A tyrosine on a helix of the target, a DUF4286 family protein from Bacteroides sp., meets three phenylalanines of the starting nanobody. Every structure and outcome described here is computed rather than measured.

Target sequence: MMTIFNTTFFFAEAIAEKLRAELRTHWLKASTSLGVLPPLVLRMDAEEGVCRLAIQTYLQSPVEAERFEQEIASVLISYLTSMFGPEQFTAFSTIMEETEL

Starting nanobody: QVQLQESGGGLVQAGGSLRLSCAASGTTSSIFFTGWYRQAPGKERELVAGISDDGDTRYADSVKSRFTISRDNAKNTVYLQMNSLKPEDTAVYYCAAFAFDGTYRFYWGQGTQVTVSS

Predicted starting complex, target first:
């Protein structure tokens, strides 16, 4: 069973270029290094003036997902919130497990 | 390991100026962002100004044009020049650093009090 650490990023279009560069430098590098599969970067439908994207990191277990949250995601979200401000940037993470219907 | 030491706080009259310093020691090359945060009594801690390793800066709207963040790489020190101080700027000011050395780490200084009297 695969565990997915999904983070959805909401950000103003004005910061989009810099934010994508920061995510590539820090988040995507970590997701690639620690993941068991290449991470997915997914663009989502934008509301007026607000960009949305998700990064899905594939991990071996919920334990590894909790470690990723504590050691990577929590620190990087704090950094990005400091860099861009809460009016222009927010993110939410969810730990999901592969299942059957 | 990063250690941060703040200095430069104190009591000042409204309209005055102060310069805060944040001296970093240890594995300072791992730092990619340094910020000044403040916390007033009964309020949450907020970013005041930040500077990245590539020189990009960020300011809270409430301090824009009055405060300037800068860095002296030779001294591993980040400065916050605070001009036109207002009573609303009264808070404990903290230096913090984000670093990567195989893992991501966040470091805080001990804080320095800034008090602005009317």

Residues are numbered sequentially along each chain, not by an antibody scheme. All mutations are in the binder, and each mutant is compared with the parent sequence, the best design so far.

## Mutant 1

Q: F98 in CDR3 rests against target V75, S78 and Y79. If we swap in F98→P, does the binder hold on any differently?

A: Yes, it is predicted to lose much of its hold, and it cannot be placed reliably. Proline removes the aromatic ring and may also distort the loop's backbone.

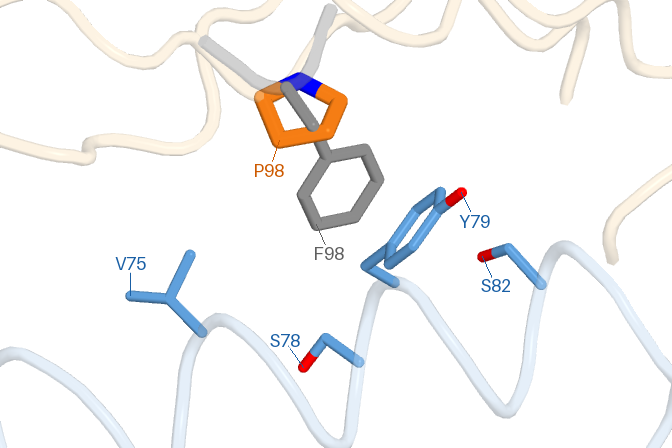
F98→P laid onto the parent's pose, with the old side chain gray, the new one orange and target V75, S78, Y79 and S82 blue. Throughout, dashed lines are the polar contacts of just the one model drawn; the text follows the consensus of the predictions, so the two can differ.

## Mutant 2

Q: F98→Y adds a hydroxyl to that same ring beside target V75, S78 and Y79. Is this a stronger or weaker binder than the parent sequence?

A: Much stronger, by prediction. Y98 keeps the packing and hydrogen-bonds to the side chain and backbone of target S78, which probably explains the gain. This becomes the parent sequence.

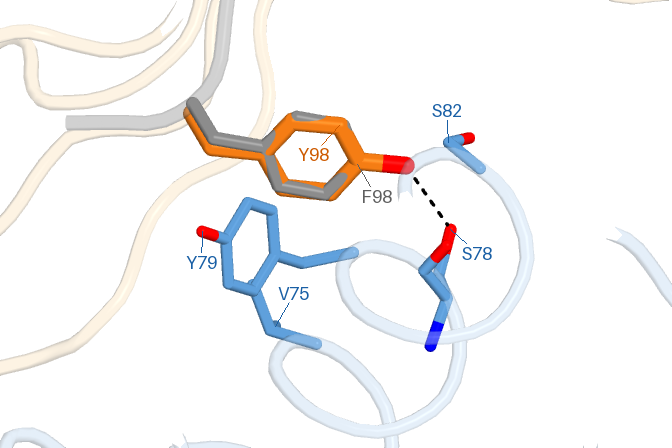
F98→Y beside target V75, S78, Y79 and S82.

## Mutant 3

Q: In CDR3, F100 has no lasting contact, T103 grazes target E71, and Y104 lies against target H26, I72, V75 and L76, hydrogen-bonding to the histidine. After F100→Q/T103→I/Y104→V, how well does the nanobody bind?

A: Probably far less well, with no dependable complex predicted. Shrinking Y104 may be costly in this setting, but the three mutations cannot be separated.

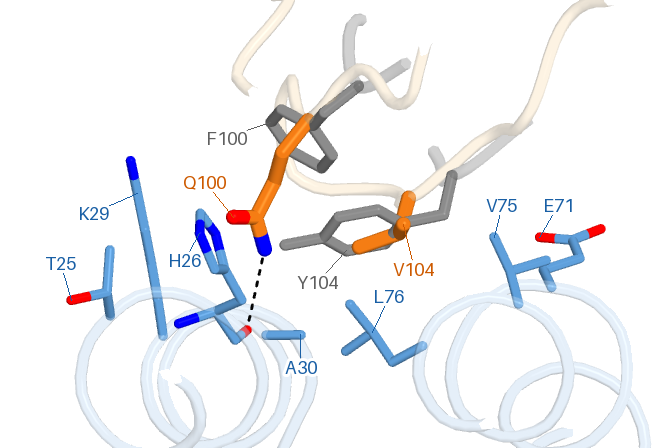
Y104→V and F100→Q near target H26, E71, V75 and L76.

## Mutant 4

Q: F33 in CDR1 contacts target Y79 and M83. Suppose F33→M were introduced: what would happen to binding?

A: It would be expected to weaken. M33 reaches the same residues, and binder Y98 even gains a hydrogen bond to target S82, so the contacts do not explain the loss. A rigid ring may fit better than a flexible chain.

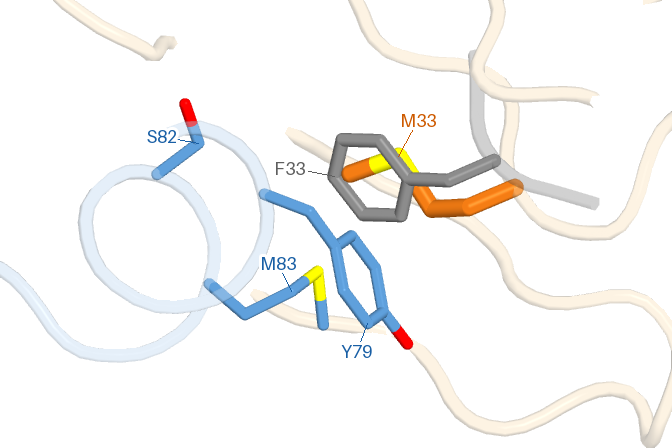
F33→M beside target Y79, S82 and M83.

## Mutant 5

Q: F32 in CDR1 touches target H26 and Y79, F100 has no regular partner, and Y104 spans target H26, I72, V75 and L76. Is F32→L/F100→Q/Y104→V tolerated without loss of affinity?

A: No, predicted affinity falls sharply, and the binder's position becomes uncertain. Three aromatic rings go at once, and none can be singled out.

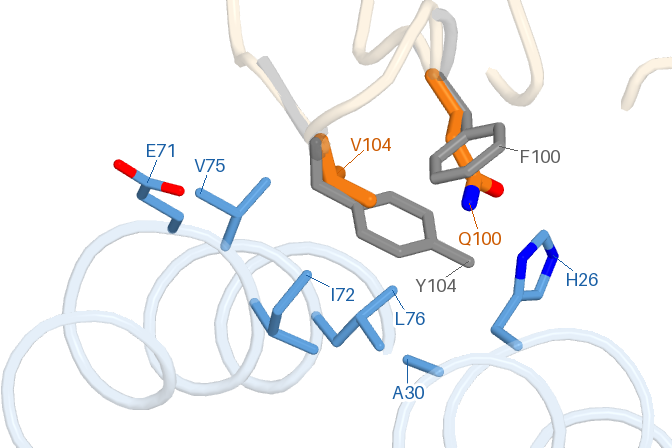
Y104→V and F100→Q laid onto the parent's pose near target H26, I72, V75 and L76.

## Mutant 6

Q: R58 in CDR2 hydrogen-bonds to the target backbone at S82 and M83 and leans on M83 and F84. Y98 bonds to target S78, and Y104 to target H26. Is R58→K/Y98→W/Y104→G favourable or unfavourable for binding?

A: Strongly unfavourable in the prediction, which yields no trustworthy arrangement. Lysine's shorter reach, tryptophan's bulk and glycine's missing side chain could each contribute.

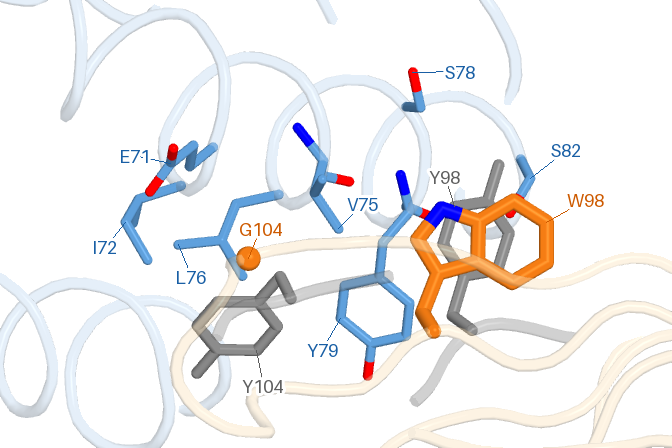
Y98→W and Y104→G near target I72, V75, L76, S78 and Y79.

## Mutant 7

Q: F33 and Y98 both meet target Y79, while R58 holds the target backbone at S82 and M83. If we swap in F33→I/R58→M/Y98→D, does the grip change?

A: Yes, the modelled grip is far weaker, with no clear placement. Losing two rings and arginine's hydrogen-bond donors, while putting a charge near hydrophobic surface, plausibly adds up.

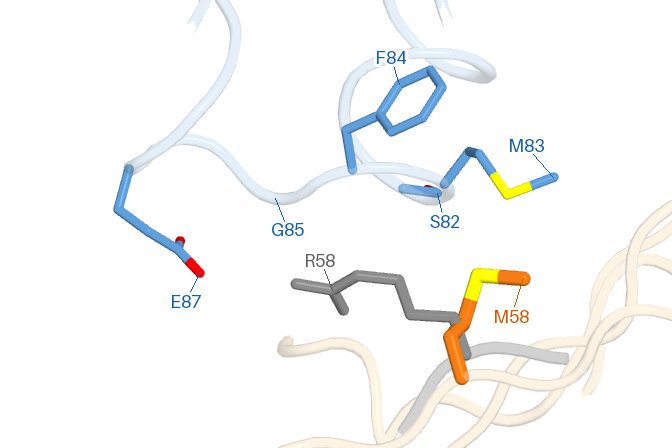
R58→M laid onto the parent's pose near target S82, M83, F84 and G85.

## Mutant 8

Q: Y104 hydrogen-bonds to target H26 and covers target I72, V75 and L76. Does Y104→F, which removes only the hydroxyl, give a stronger or weaker binder?

A: A far weaker one, as computed, with no reliable binding geometry. A large ring here may need its hydrogen bond to sit properly, at least in this parent sequence.

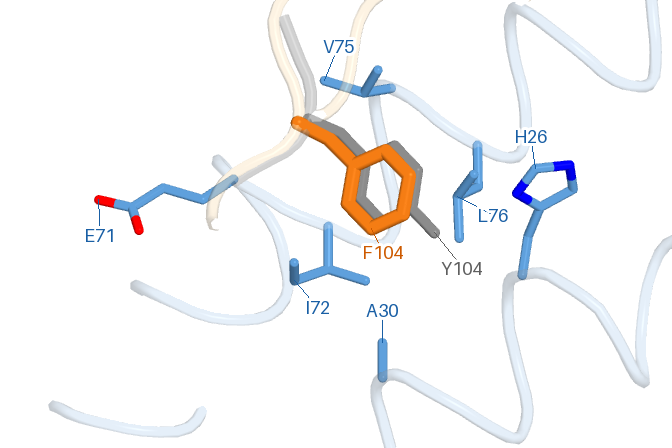
Y104→F beside target H26, I72, V75 and L76.

## Mutant 9

Q: F32 contacts target H26 and Y79, F100 lacks a steady partner, and F106 in CDR3 brushes target V75. After F32→L/F100→Q/F106→E, how well does the nanobody bind?

A: Better than before, by prediction, and all three mutations join the parent sequence. L32 keeps both partners, Q100 skims target H26, and E106 lightly touches target V75 and S78. Binder R58 loses its packing with target M83, and binder Y98 loses target V75 and a hydrogen bond to S78. These contacts do not account for the gain.

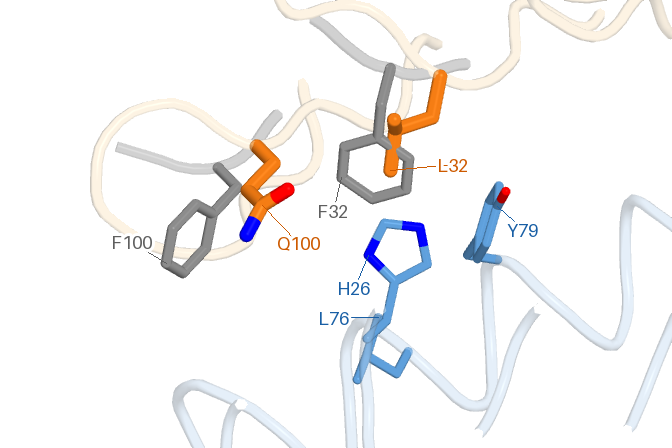
F32→L and F100→Q beside target H26, L76 and Y79.

## Mutant 10

Q: D53 in CDR2 makes no consistent contact with the target. Suppose D53→S were introduced: what would happen to binding?

A: Little change is predicted. S53 also stays clear of the target, which probably explains why the charge is dispensable. The parent sequence keeps D53.

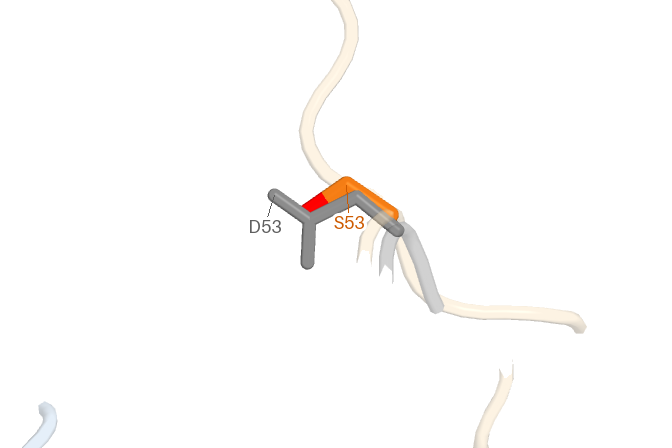
D53→S, with no target residue close enough to be drawn.

## Mutant 11

Q: R58 now hydrogen-bonds to the backbone of target S82 and rests on target F84. Is R58→I tolerated without loss of affinity?

A: No, much of the computed affinity is lost. I58 still meets F84, but its side chain cannot donate a hydrogen bond, suggesting that hydrophobic contact alone is insufficient here.

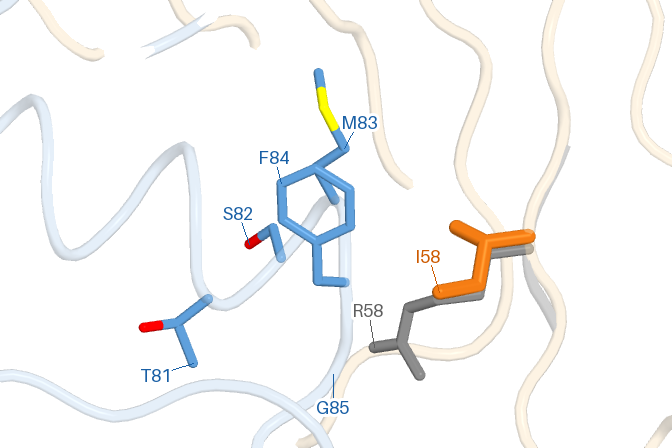
R58→I beside target S82, M83, F84 and G85.

## Mutant 12

Q: D54 in CDR2 forms a salt bridge with target K18, R58 engages target S82 and F84, and T103 grazes target E71 and I72. Is D54→Q/R58→A/T103→H favourable or unfavourable?

A: Very unfavourable for predicted binding. Q54 has no stable partner, A58 only just reaches target S82 and M83, and H103 brushes target E71. The lost salt bridge and backbone hydrogen bond are likely contributors.

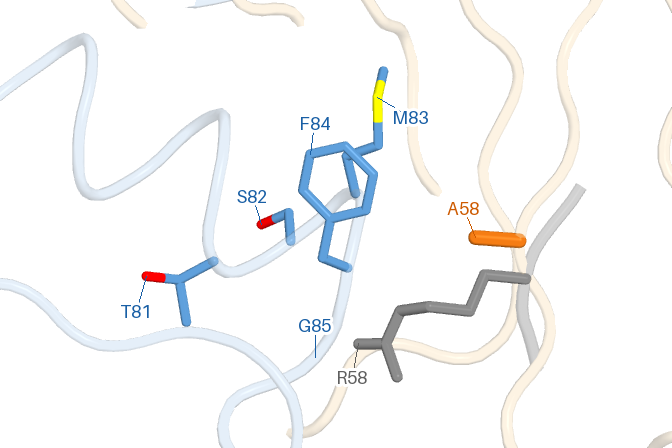
R58→A beside target S82, M83, F84 and G85.

## Mutant 13

Q: S52 in CDR2 skims target K18 and M83, D54 pairs with that lysine, and Y98 covers target S78 and Y79. With S52→N/D54→H/Y98→D, does the binder hold on any differently?

A: Yes, its predicted hold is far poorer. N52 hydrogen-bonds to target Y79 and, like binder R58, contacts target M83. But H54 merely grazes target E22, and D98 touches only target V75. Binder Y104 trades target H26 for a backbone bond with E71, and binder D56 sits near the like-charged target E22. Lost ring packing and poorer charge pairing probably outweigh the additions.

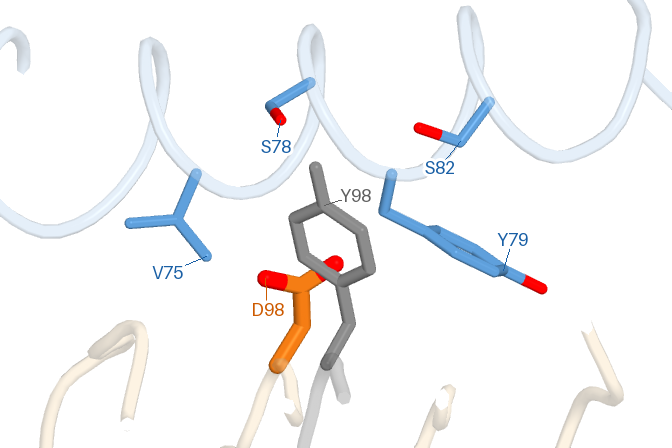
Y98→D beside target V75, S78, Y79 and S82.

## Mutant 14

Q: Y104 still bonds to target H26 and lies across target I72, V75 and L76. Is the Y104→V mutant a stronger or weaker binder than the parent sequence?

A: Stronger, as modelled, and it becomes the parent sequence. V104 fits against target H26 and L76 without the hydrogen bond. Binder Y98 regains target V75 and binder T103 settles onto target I72, so the smaller side chain may let its neighbours close in.

Mutant 5, which fared far worse, differs from this design only in lacking F106→E. That mutation therefore matters in this combination, although its slight contacts do not show why.

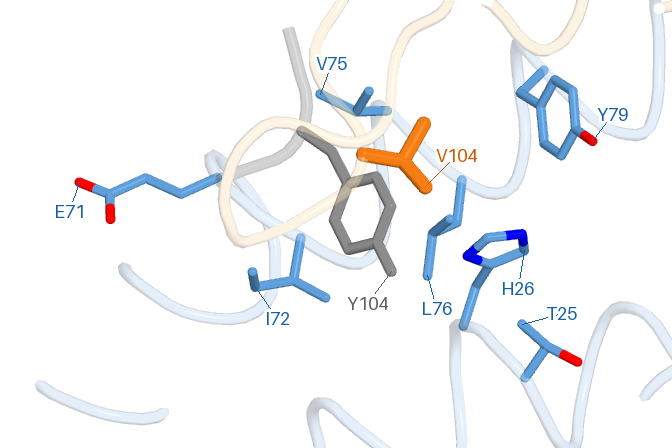
Y104→V beside target H26, I72, V75 and L76.

## Mutant 15

Q: D54 pairs with target K18, R58 bonds to target S82 while lying along F84 and G85, and E106 brushes target V75. After D54→A/R58→H/E106→G, how well does the nanobody bind?

A: Far less well, according to a prediction that finds no convincing placement. All three mutations remove a charged side chain, and any of them could contribute.

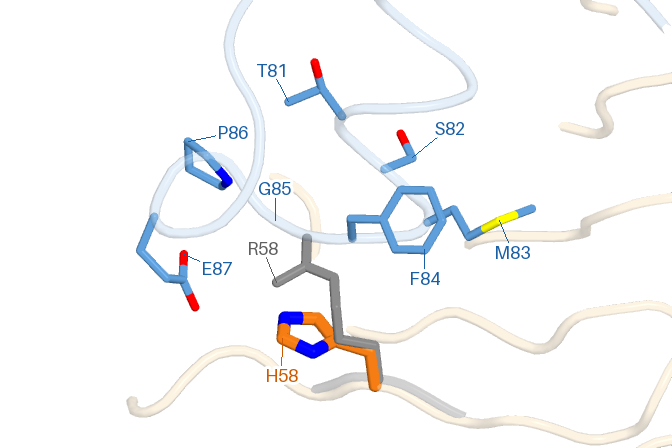
R58→H laid onto the parent's pose near target S82, F84 and G85.

## Mutant 16

Q: L32 touches target H26 and Y79, D56 in CDR2 forms a salt bridge with target K18, and T103 meets target I72. Suppose L32→S/D56→Y/T103→L were introduced: what would happen?

A: Binding would be expected to weaken. S32 keeps only target Y79, Y56 lies against target K18, M83 and F84, and L103 reaches target A30 and I72. Binder Q100 gains a hydrogen bond to target H26. The new contacts apparently do not repay the lost salt bridge and leucine packing.

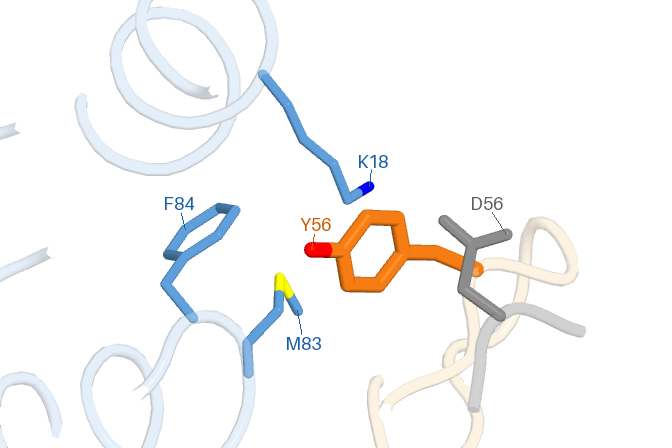
D56→Y beside target K18, M83 and F84.

## Mutant 17

Q: R58 hydrogen-bonds to the backbone of target S82 and contacts target F84 and G85. Is R58→L tolerated without loss of affinity?

A: No, predicted affinity drops. L58 makes only glancing contact with target S82, M83 and F84. Arginine's long, positive side chain probably suits the exposed backbone carbonyls at this helix end.

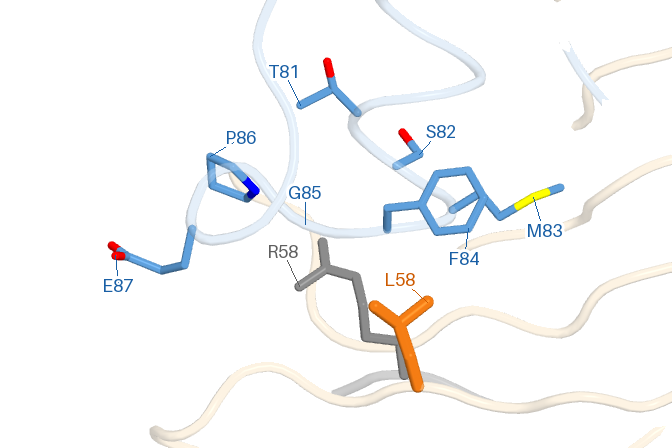
R58→L beside target S82, M83, F84 and G85.

## What this target wants

The best design is mutant 14, carrying F32→L/F98→Y/F100→Q/Y104→V/F106→E. It is predicted to bind far better than the start, with a confidently modelled interface.

Final sequence: QVQLQESGGGLVQAGGSLRLSCAASGTTSSILFTGWYRQAPGKERELVAGISDDGDTRYADSVKSRFTISRDNAKNTVYLQMNSLKPEDTAVYYCAAYAQDGTVREYWGQGTQVTVSS

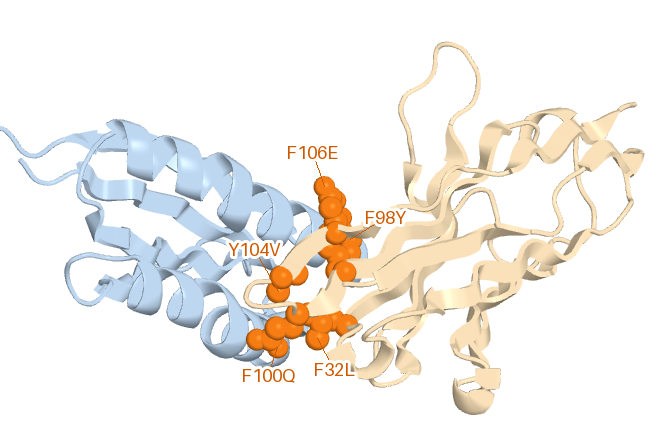
The final complex, with the target pale blue, the binder pale orange and side chains that differ from the start as orange spheres.

The predictions favour surrounding target Y79 with hydrophobic side chains: leucine or phenylalanine at binder position 32, phenylalanine over methionine at 33, and tyrosine at 98. At the helix end they favour binder R58, bonded to the backbone of target S82. Framework Y37 and L47 also meet that serine, but are untested. Binder D54 and D56 complement target K18, though neither is mutated alone.

Near target H26, I72 and L76, the preference depends on context. Binder V104 is favoured over tyrosine when L32, Q100 and E106 are all present, with T103 covering target I72.

The predictions argue against proline at 98, aliphatic replacements for R58 and, in the one background tried, phenylalanine at 104. Combinations that put aspartate at 98 or give up a salt bridge to target K18 also fare poorly, even when they add contacts elsewhere.